# Designing a minibinder for the RNA-binding domain of ribonuclease 3

Our target is the double-stranded RNA-binding (DRBM) domain of ribonuclease 3 from Zunongwangia profunda. The site spans a strand, the neighbouring C-terminal helix and nearby loops.

The target sequence: SYKSLLIEWCQKQKKEFNYQVYEDTGRDELKHFAVKLWIDKKVIAKARATSKKKAEEKASKRAYYALQN

Our starting minibinder, 94 residues long: MSVKEQLQELIKKIDALEAEVLGPYAMENIQAKREKLEKLRDENIKLYDETYKKASKKMKKIIEALVEQFMDTYNYLKKRLNIVERKKKELENQ

This is the structural model for those sequences.
């Protein structure tokens, strides 16, 4: 999974990471989980999905590619 | 600015608009917020159209990730503005 790859990368690079997860509890049409993925106190990626696991995986994939040059 | 940096700037702009839409003045200037949202979407589409086909395989993946993050926020805000506008009209009809 991209979450596992990203966490492994952060550990090897001695970077701190945090998945900030919140449930968007608006009306039924907007119910979902939102994730901000922090690496070294910067938000590197965000995602929204119908489950916590899916939102974390999306954010991890986006961070994985956003960190590449 | 690189394509990556330009897409990241668009993400910063739409994230700032998200803060306005979710903030304490949600019902103010709804149409101006809609116009700003659609202008940012048009800029994102133009940048994607200008750069994606000729990007390397690695850069295509980067563009996809950044465009998808932008579009997640765009789709959410479009729906959110519809809800805010409906609530404002309900309050005005009481």
């Amino acid at each position: 999974s991209y979450k596992s790859l990203l966490i492994e990368w952060c550990q090897k690079q001695k970077k701190e990471f945090n998945y900030q997860v919140y449930e968007d509890t608006g009306r039924d049409e907007l119910k979902h989980f939102a994730v901000k993925l922090w690496i070294d106190k910067k938000v590197i990626a965000k995602a929204r999905a119908t489950s916590k696991k899916k939102a974390e995986e999306k954010a991890s994939k986006r961070a994985y590619y956003a960190l590449q040059n | 600015m690189s394509v990556k940096e330009q897409l990241q700037e668009l993400i910063k702009k739409i994230d700032a608009l998200e803060a306005e839409v979710l903030g304490p003045y949600a019902m103010e200037n709804i149409q101006a917020k809609r116009e700003k949202l659609e202008k940012l979407r048009d800029e994102n589409i133009k940048l994607y159209d200008e750069t994606y086909k000729k990007a390397s395989k690695k850069m295509k993946k980067i563009i996809e990730a950044l465009v998808e993050q932008f579009m997640d926020t765009y789709n959410y805000l479009k729906k959110r503005l519809n809800i805010v506008e409906r609530k404002k009209k309900e309050l005005e009809n009481q």

On the target, the strand runs through Ala45, Lys46, Ala47 and Arg48. The helix presents Lys58, Arg62, Tyr65, Ala66 and Leu67, while loops supply Asp24, His32, Gln68 and Asn69. The binder meets this surface with its first and third helices.

All structures and effects on binding here are computed predictions, not measurements. We build each mutant on the best design so far, which we call the reference, and compare the two.

## 1. K4I

The predicted consequence of K4I for complex formation is a large loss. In the reference, Lys4 on the binder's first helix rests against target Ala66 and hydrogen bonds to the backbone of Ala66 and Gln68. With isoleucine, no reliable binding arrangement emerges, plausibly because a hydrocarbon side chain cannot donate those bonds. We keep lysine.

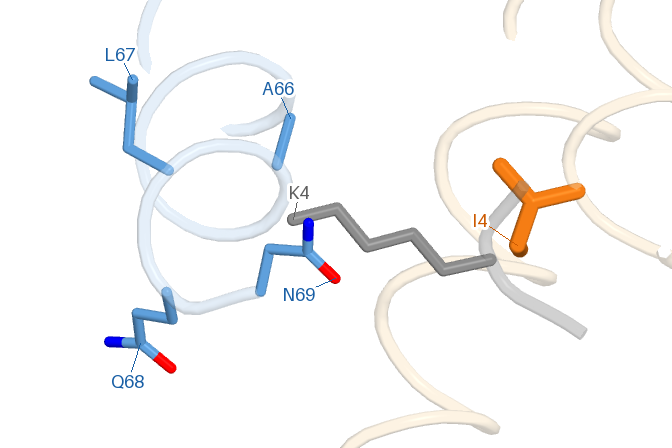
K4I beside target Ala66, Leu67, Gln68 and Asn69, with the old side chain in gray, the new one in orange and target residues in blue. Here and below, any dashes link polar atoms that lie close in one sampled model; the text goes by what most predictions agree on, which may be fewer bonds.

## 2. L22K

Under L22K, the interface is predicted to become stronger. Leu22, on the binder's first helix, has no steady partner, whereas lysine forms a salt bridge with target Asp24. That pairing seems to outweigh the costs: Lys22 sits near the like charge of target Arg48, binder Glu18 now lies near Asp24, and binder Arg86 loses its bridge to target Glu29. This mutant becomes the reference.

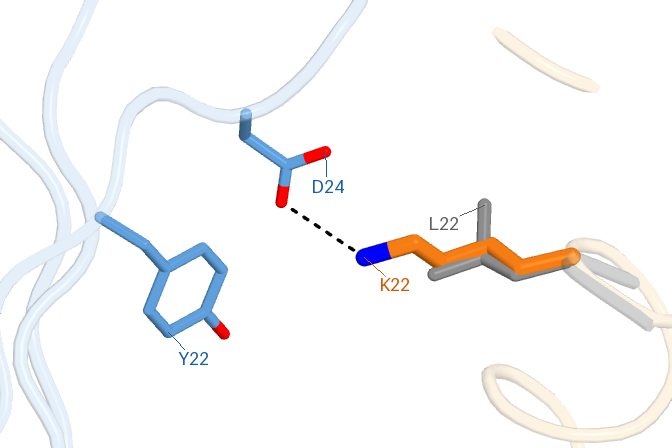
L22K with target Tyr22 and Asp24.

## 3. K79Y

The K79Y substitution reduces predicted affinity. Lys79, on the binder's third helix, only grazes target Glu29. Tyrosine gains a hydrogen bond to the backbone of target Asp28, but binder Tyr76 loses its contact with target His32. Perhaps the added ring disturbs more useful packing one helical turn away. Lys79 stays.

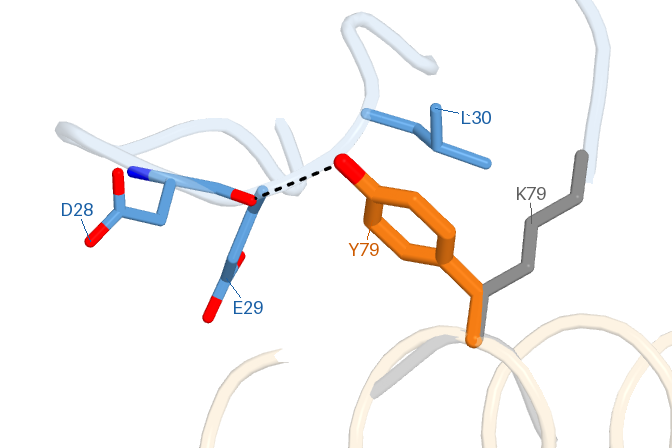
K79Y near target Asp28, Glu29 and Leu30.

## 4. D15S

If we make D15S, the binder is expected to bind far worse. Asp15, on its first helix, lies against target Lys46 and forms a salt bridge with it. The serine mutant cannot be placed on the target with confidence. Serine is polar but uncharged, so the missing charge pair is a likely cause. We keep aspartate.

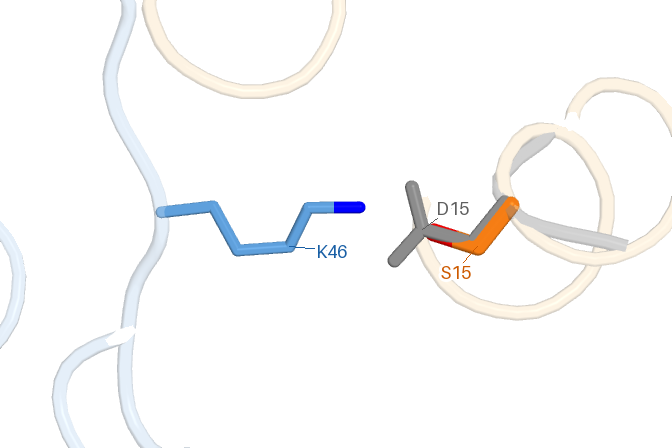
D15S laid onto the reference pose, with target Lys46.

## 5. Y25K

If we apply Y25K, computed binding stays about flat. Position 25 sits in a binder loop, where neither tyrosine nor lysine keeps hold of the target. That probably explains why trading a ring for a positive charge matters so little. The reference is unchanged.

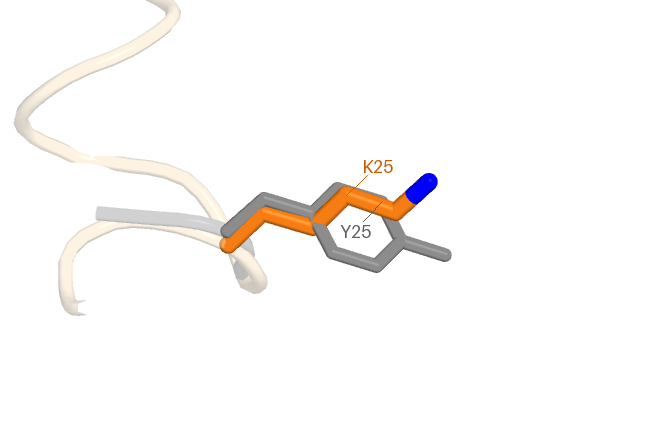
Y25K, with no target residue close enough to draw.

## 6. D15Y

With D15Y introduced, predicted affinity falls sharply. The salt bridge from binder Asp15 to target Lys46 is again removed, and again no dependable complex emerges. A large aromatic side chain fares much like small serine, which points toward their shared lack of charge, though bulk could add trouble. Asp15 remains.

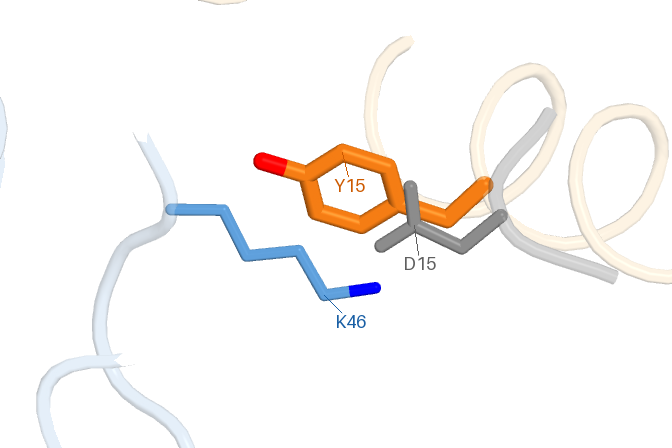
D15Y beside target Lys46.

## 7. D72E

For complex formation, D72E brings a predicted gain. Asp72, on the binder's third helix, forms a salt bridge with target Arg62. Glutamate keeps it and also pairs with target Lys58, settles against target Ala47 and Arg48, and hydrogen bonds to the Arg48 backbone.

Notice that the charge is the same. One extra methylene apparently gives the acid enough reach to engage the target's strand and helix together. We carry D72E forward alongside L22K.

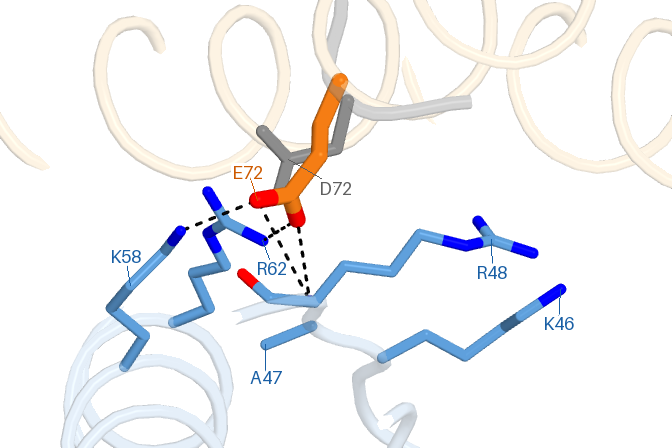
D72E among target Lys46, Ala47, Arg48, Lys58 and Arg62.

## 8. Y25K

Under Y25K, now made on the reference containing Glu72, the modelled interface is neither clearly stronger nor weaker. As before, this binder loop position has no lasting target contact with either side chain, so it seems to lie outside the interface in both backgrounds. We retain tyrosine.

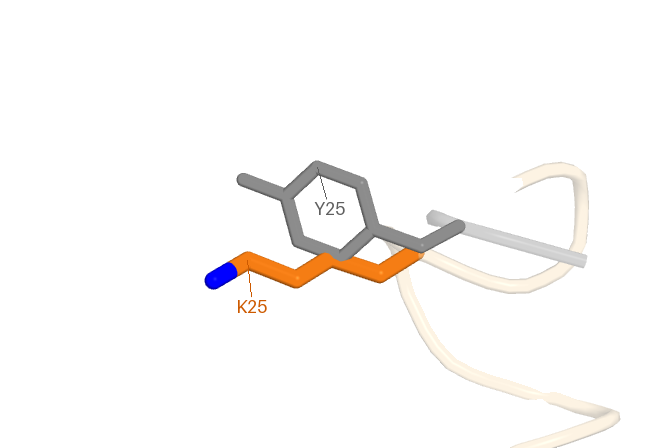
Y25K in close-up, with no target residue near enough to appear.

## 9. E68D

The E68D substitution is roughly neutral for predicted affinity. Glu68, on the binder's third helix, only brushes target Arg62, and aspartate does the same. Compare position 72: the length of an acid seems to matter when it brings new partners within reach, and here it brings none. Glu68 stays.

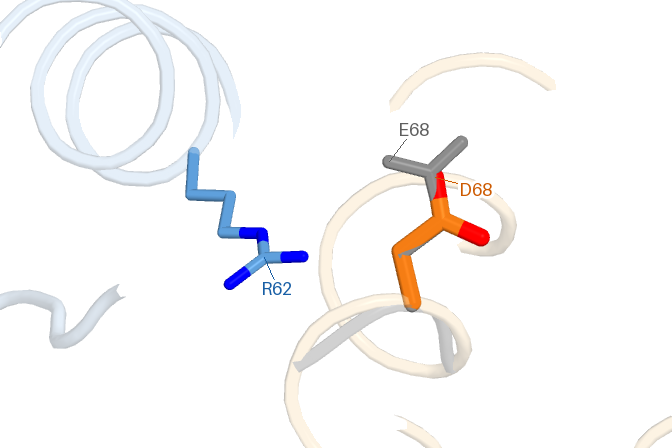
E68D near target Arg62.

## 10. Q69A

If we make Q69A, the binder is predicted to bind worse. Gln69, on its third helix, lies against target Ala45, Lys46 and Arg62 and hydrogen bonds to the Lys46 backbone. Alanine retains only the Arg62 contact.

The losses spread: binder Ala65 no longer touches target Arg62, and target Asp24 loses its packing with binder Tyr76 and its salt bridge with binder Arg80. Glutamine's long, polar side chain may help seat this helix along the strand. We keep it.

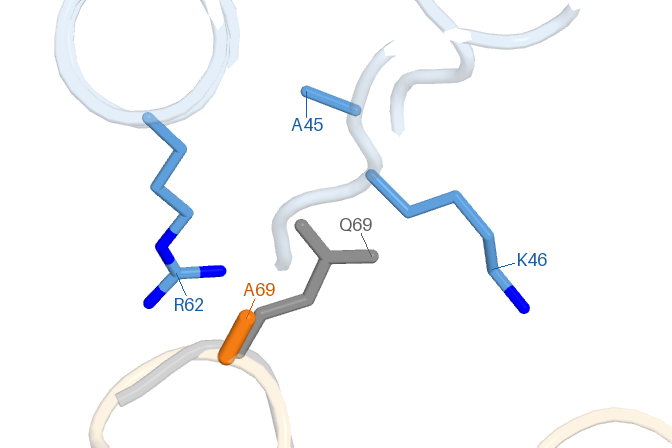
Q69A with target Ala45, Lys46 and Arg62.

## 11. K4E

If we apply K4E, predicted binding goes down steeply. Binder Lys4's contacts with target Ala66 and Gln68 give way to packing and a hydrogen bond with target Asn69. Binder Glu18 also loses its bridge to target Lys46, and binder Ile62 its contact with target Gln68.

The end of a helix exposes backbone carbonyls, which suit a positive hydrogen bond donor. Neither glutamate nor isoleucine offers that, which could explain both results. Lys4 stays.

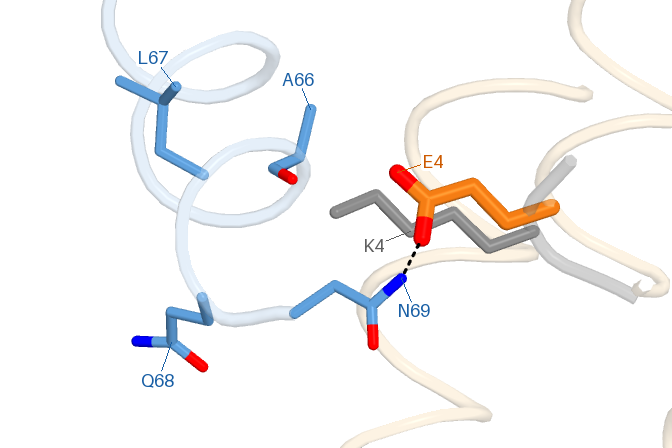
K4E beside target Ala66, Leu67, Gln68 and Asn69.

## 12. R86K

With R86K introduced, computed affinity holds about steady. Arg86, far along the binder's third helix, pairs with target Glu29 in the starting design but has no steady contact in the reference. Lysine has none either, so there appears to be little at stake. We leave arginine in place.

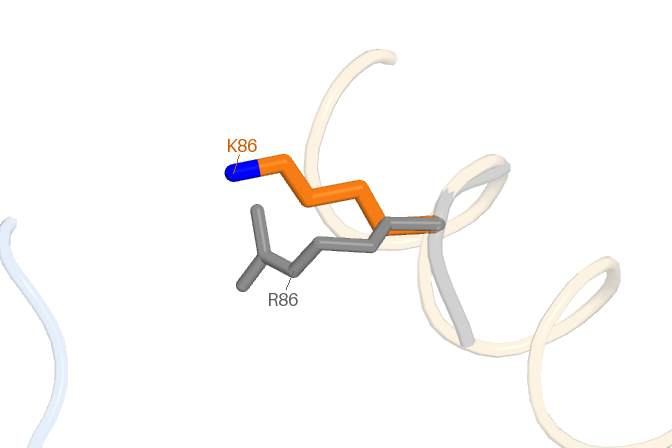
R86K, with no target residue within drawing distance.

## 13. N44L

For predicted complex formation, N44L makes no clear difference. Position 44 is on the binder's second helix, and neither asparagine nor leucine engages the target consistently. Added hydrophobic surface presumably offers little without a partner to cover it. The reference stands.

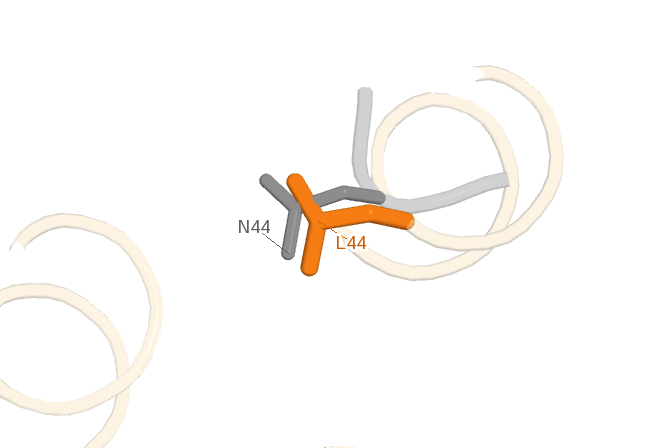
N44L, with no target residue close enough to show.

## 14. Y76Q

Under Y76Q, the interface is expected to become much weaker. Tyr76, on the binder's third helix, nestles against target Asp24, His32 and Arg48 and hydrogen bonds to Asp24. The mutant has no convincing placement on the target. Glutamine can also form hydrogen bonds, so the likely deficit is the ring's broad surface and reach. We keep tyrosine.

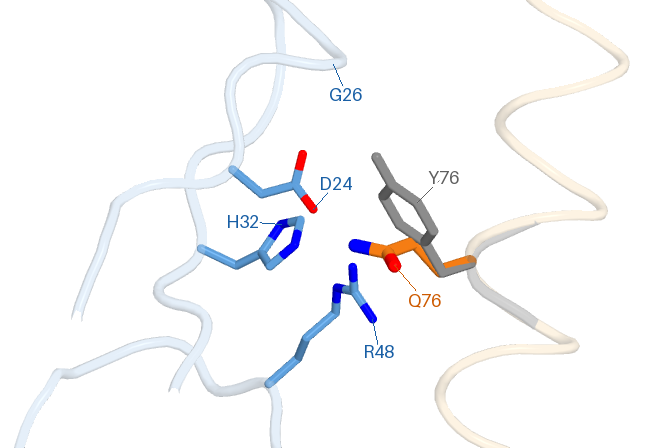
Y76Q laid onto the reference pose, with target Asp24, Gly26, His32 and Arg48.

## 15. E18R

The E18R substitution greatly reduces predicted affinity. Glu18, on the binder's first helix, forms salt bridges with target Lys46 and Arg48, despite lying near the negative target Asp24. With arginine, the bound arrangement is uncertain. Reversing the charge probably turns attraction to the basic strand into repulsion. Glu18 remains.

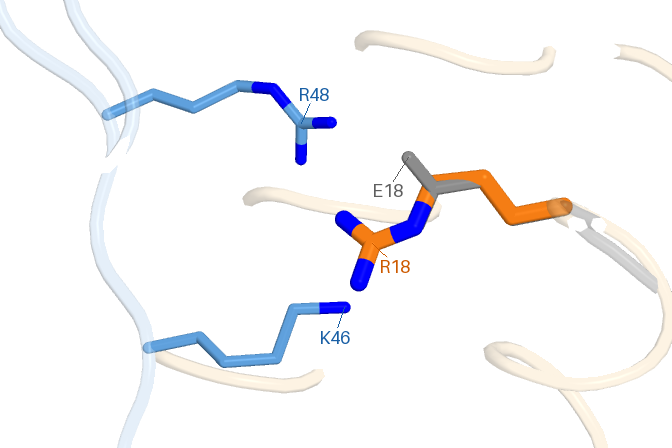
E18R laid onto the reference pose, with target Lys46 and Arg48.

## 16. D15Q

If we make D15Q, the binder is predicted to bind far worse. Binder Asp15 pairs with target Lys46 in the reference, while the glutamine mutant yields no trustworthy complex. Serine, tyrosine and glutamine differ in size and can all form hydrogen bonds, yet none substitutes. The simplest reading is that this position needs its negative charge, and we keep aspartate.

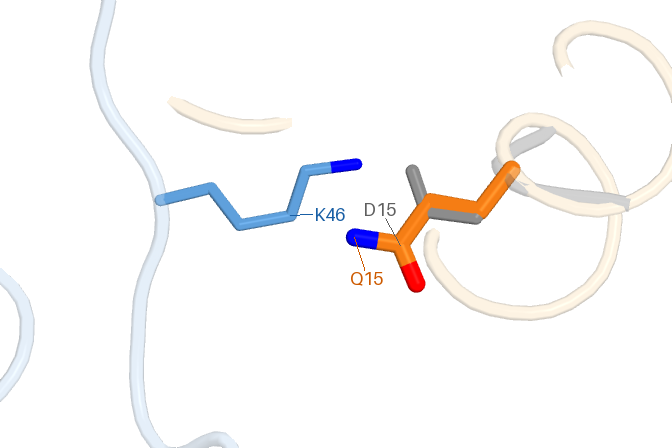
D15Q laid onto the reference pose, beside target Lys46.

## 17. A65L

If we apply A65L, modelled binding goes down. Ala65, on the binder's third helix, sits against target Arg62, whereas leucine contacts target Lys61 and Tyr65. The binder's own Lys61 now approaches the like charge of target Lys61. Binder Ile62 also loses contact with target Gln68, and binder Gln69 loses its hydrogen bond to the target Lys46 backbone. The extra bulk seems to shift a closely fitted helix, so alanine stays.

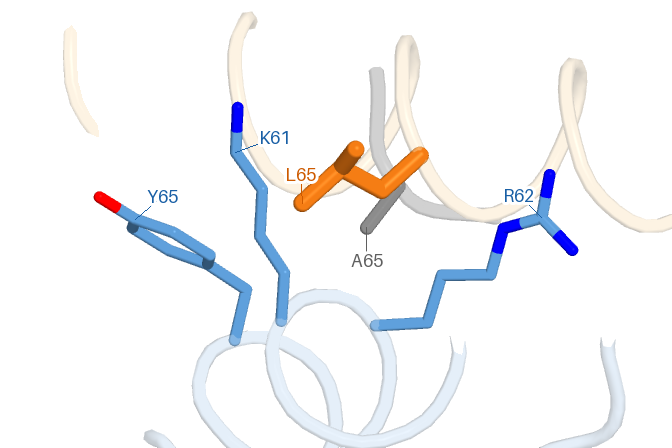
A65L with target Lys61, Arg62 and Tyr65.

## 18. R80Q

With R80Q introduced, predicted affinity falls. Arg80, on the binder's third helix, forms a salt bridge with target Asp24, but glutamine finds no steady partner. Binder Tyr76 also loses its packing against target His32. Arginine's charge and length may hold this part of the helix against the target's loops. We keep it.

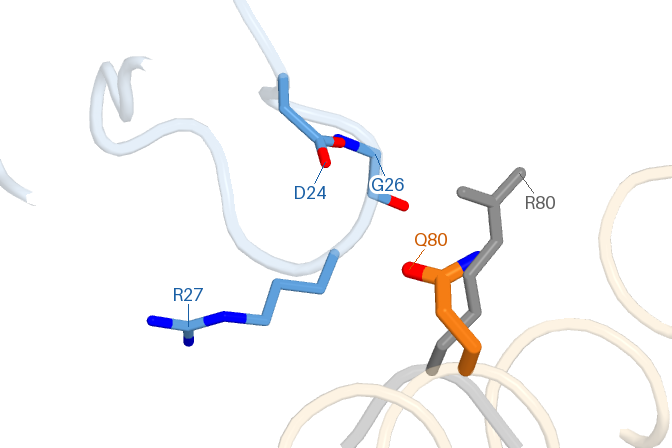
R80Q near target Asp24, Gly26 and Arg27.

## What this target wants from a binder

The best design overall is L22K+D72E. It is predicted to bind far better than the start, and its interface is modelled with confidence.

Its sequence: MSVKEQLQELIKKIDALEAEVKGPYAMENIQAKREKLEKLRDENIKLYDETYKKASKKMKKIIEALVEQFMETYNYLKKRLNIVERKKKELENQ

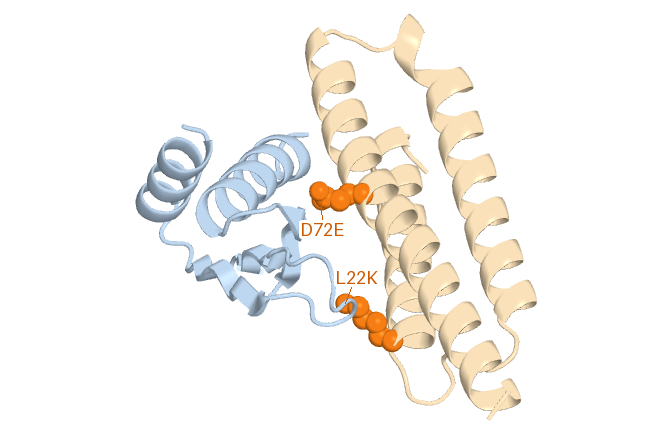
The whole final complex, with the target in pale blue, the binder in pale orange and the L22K+D72E side chains as orange spheres.

The predictions favor matching charge locally. Facing the target's basic residues, the binder wants acids: Asp15 for target Lys46, Glu18 for target Lys46 and Arg48, and Glu72, preferred over the shorter aspartate, for target Lys58, Arg62 and the Arg48 backbone. Facing target Asp24, it wants long, positive side chains at positions 22 and 80.

They also favor backbone hydrogen bonds and a close fit. Binder Lys4 engages the end of the target helix, Gln69 holds the strand, and Tyr76 sets an aromatic ring against target Asp24, His32 and Arg48. Binder position 65 does better small. Binder Lys58, Lys61 and Ile62 add contacts around target Tyr65 and Gln68, though no mutant tests them directly.

By these predictions, we should avoid neutralizing binder Asp15 or Arg80, reversing Glu18, making Lys4 hydrophobic or acidic, trimming Gln69, removing the Tyr76 ring, or adding bulk at 65 or 79. The changes tried at binder positions 25, 44, 68 and 86, where contact is faint or absent, leave predicted binding about the same.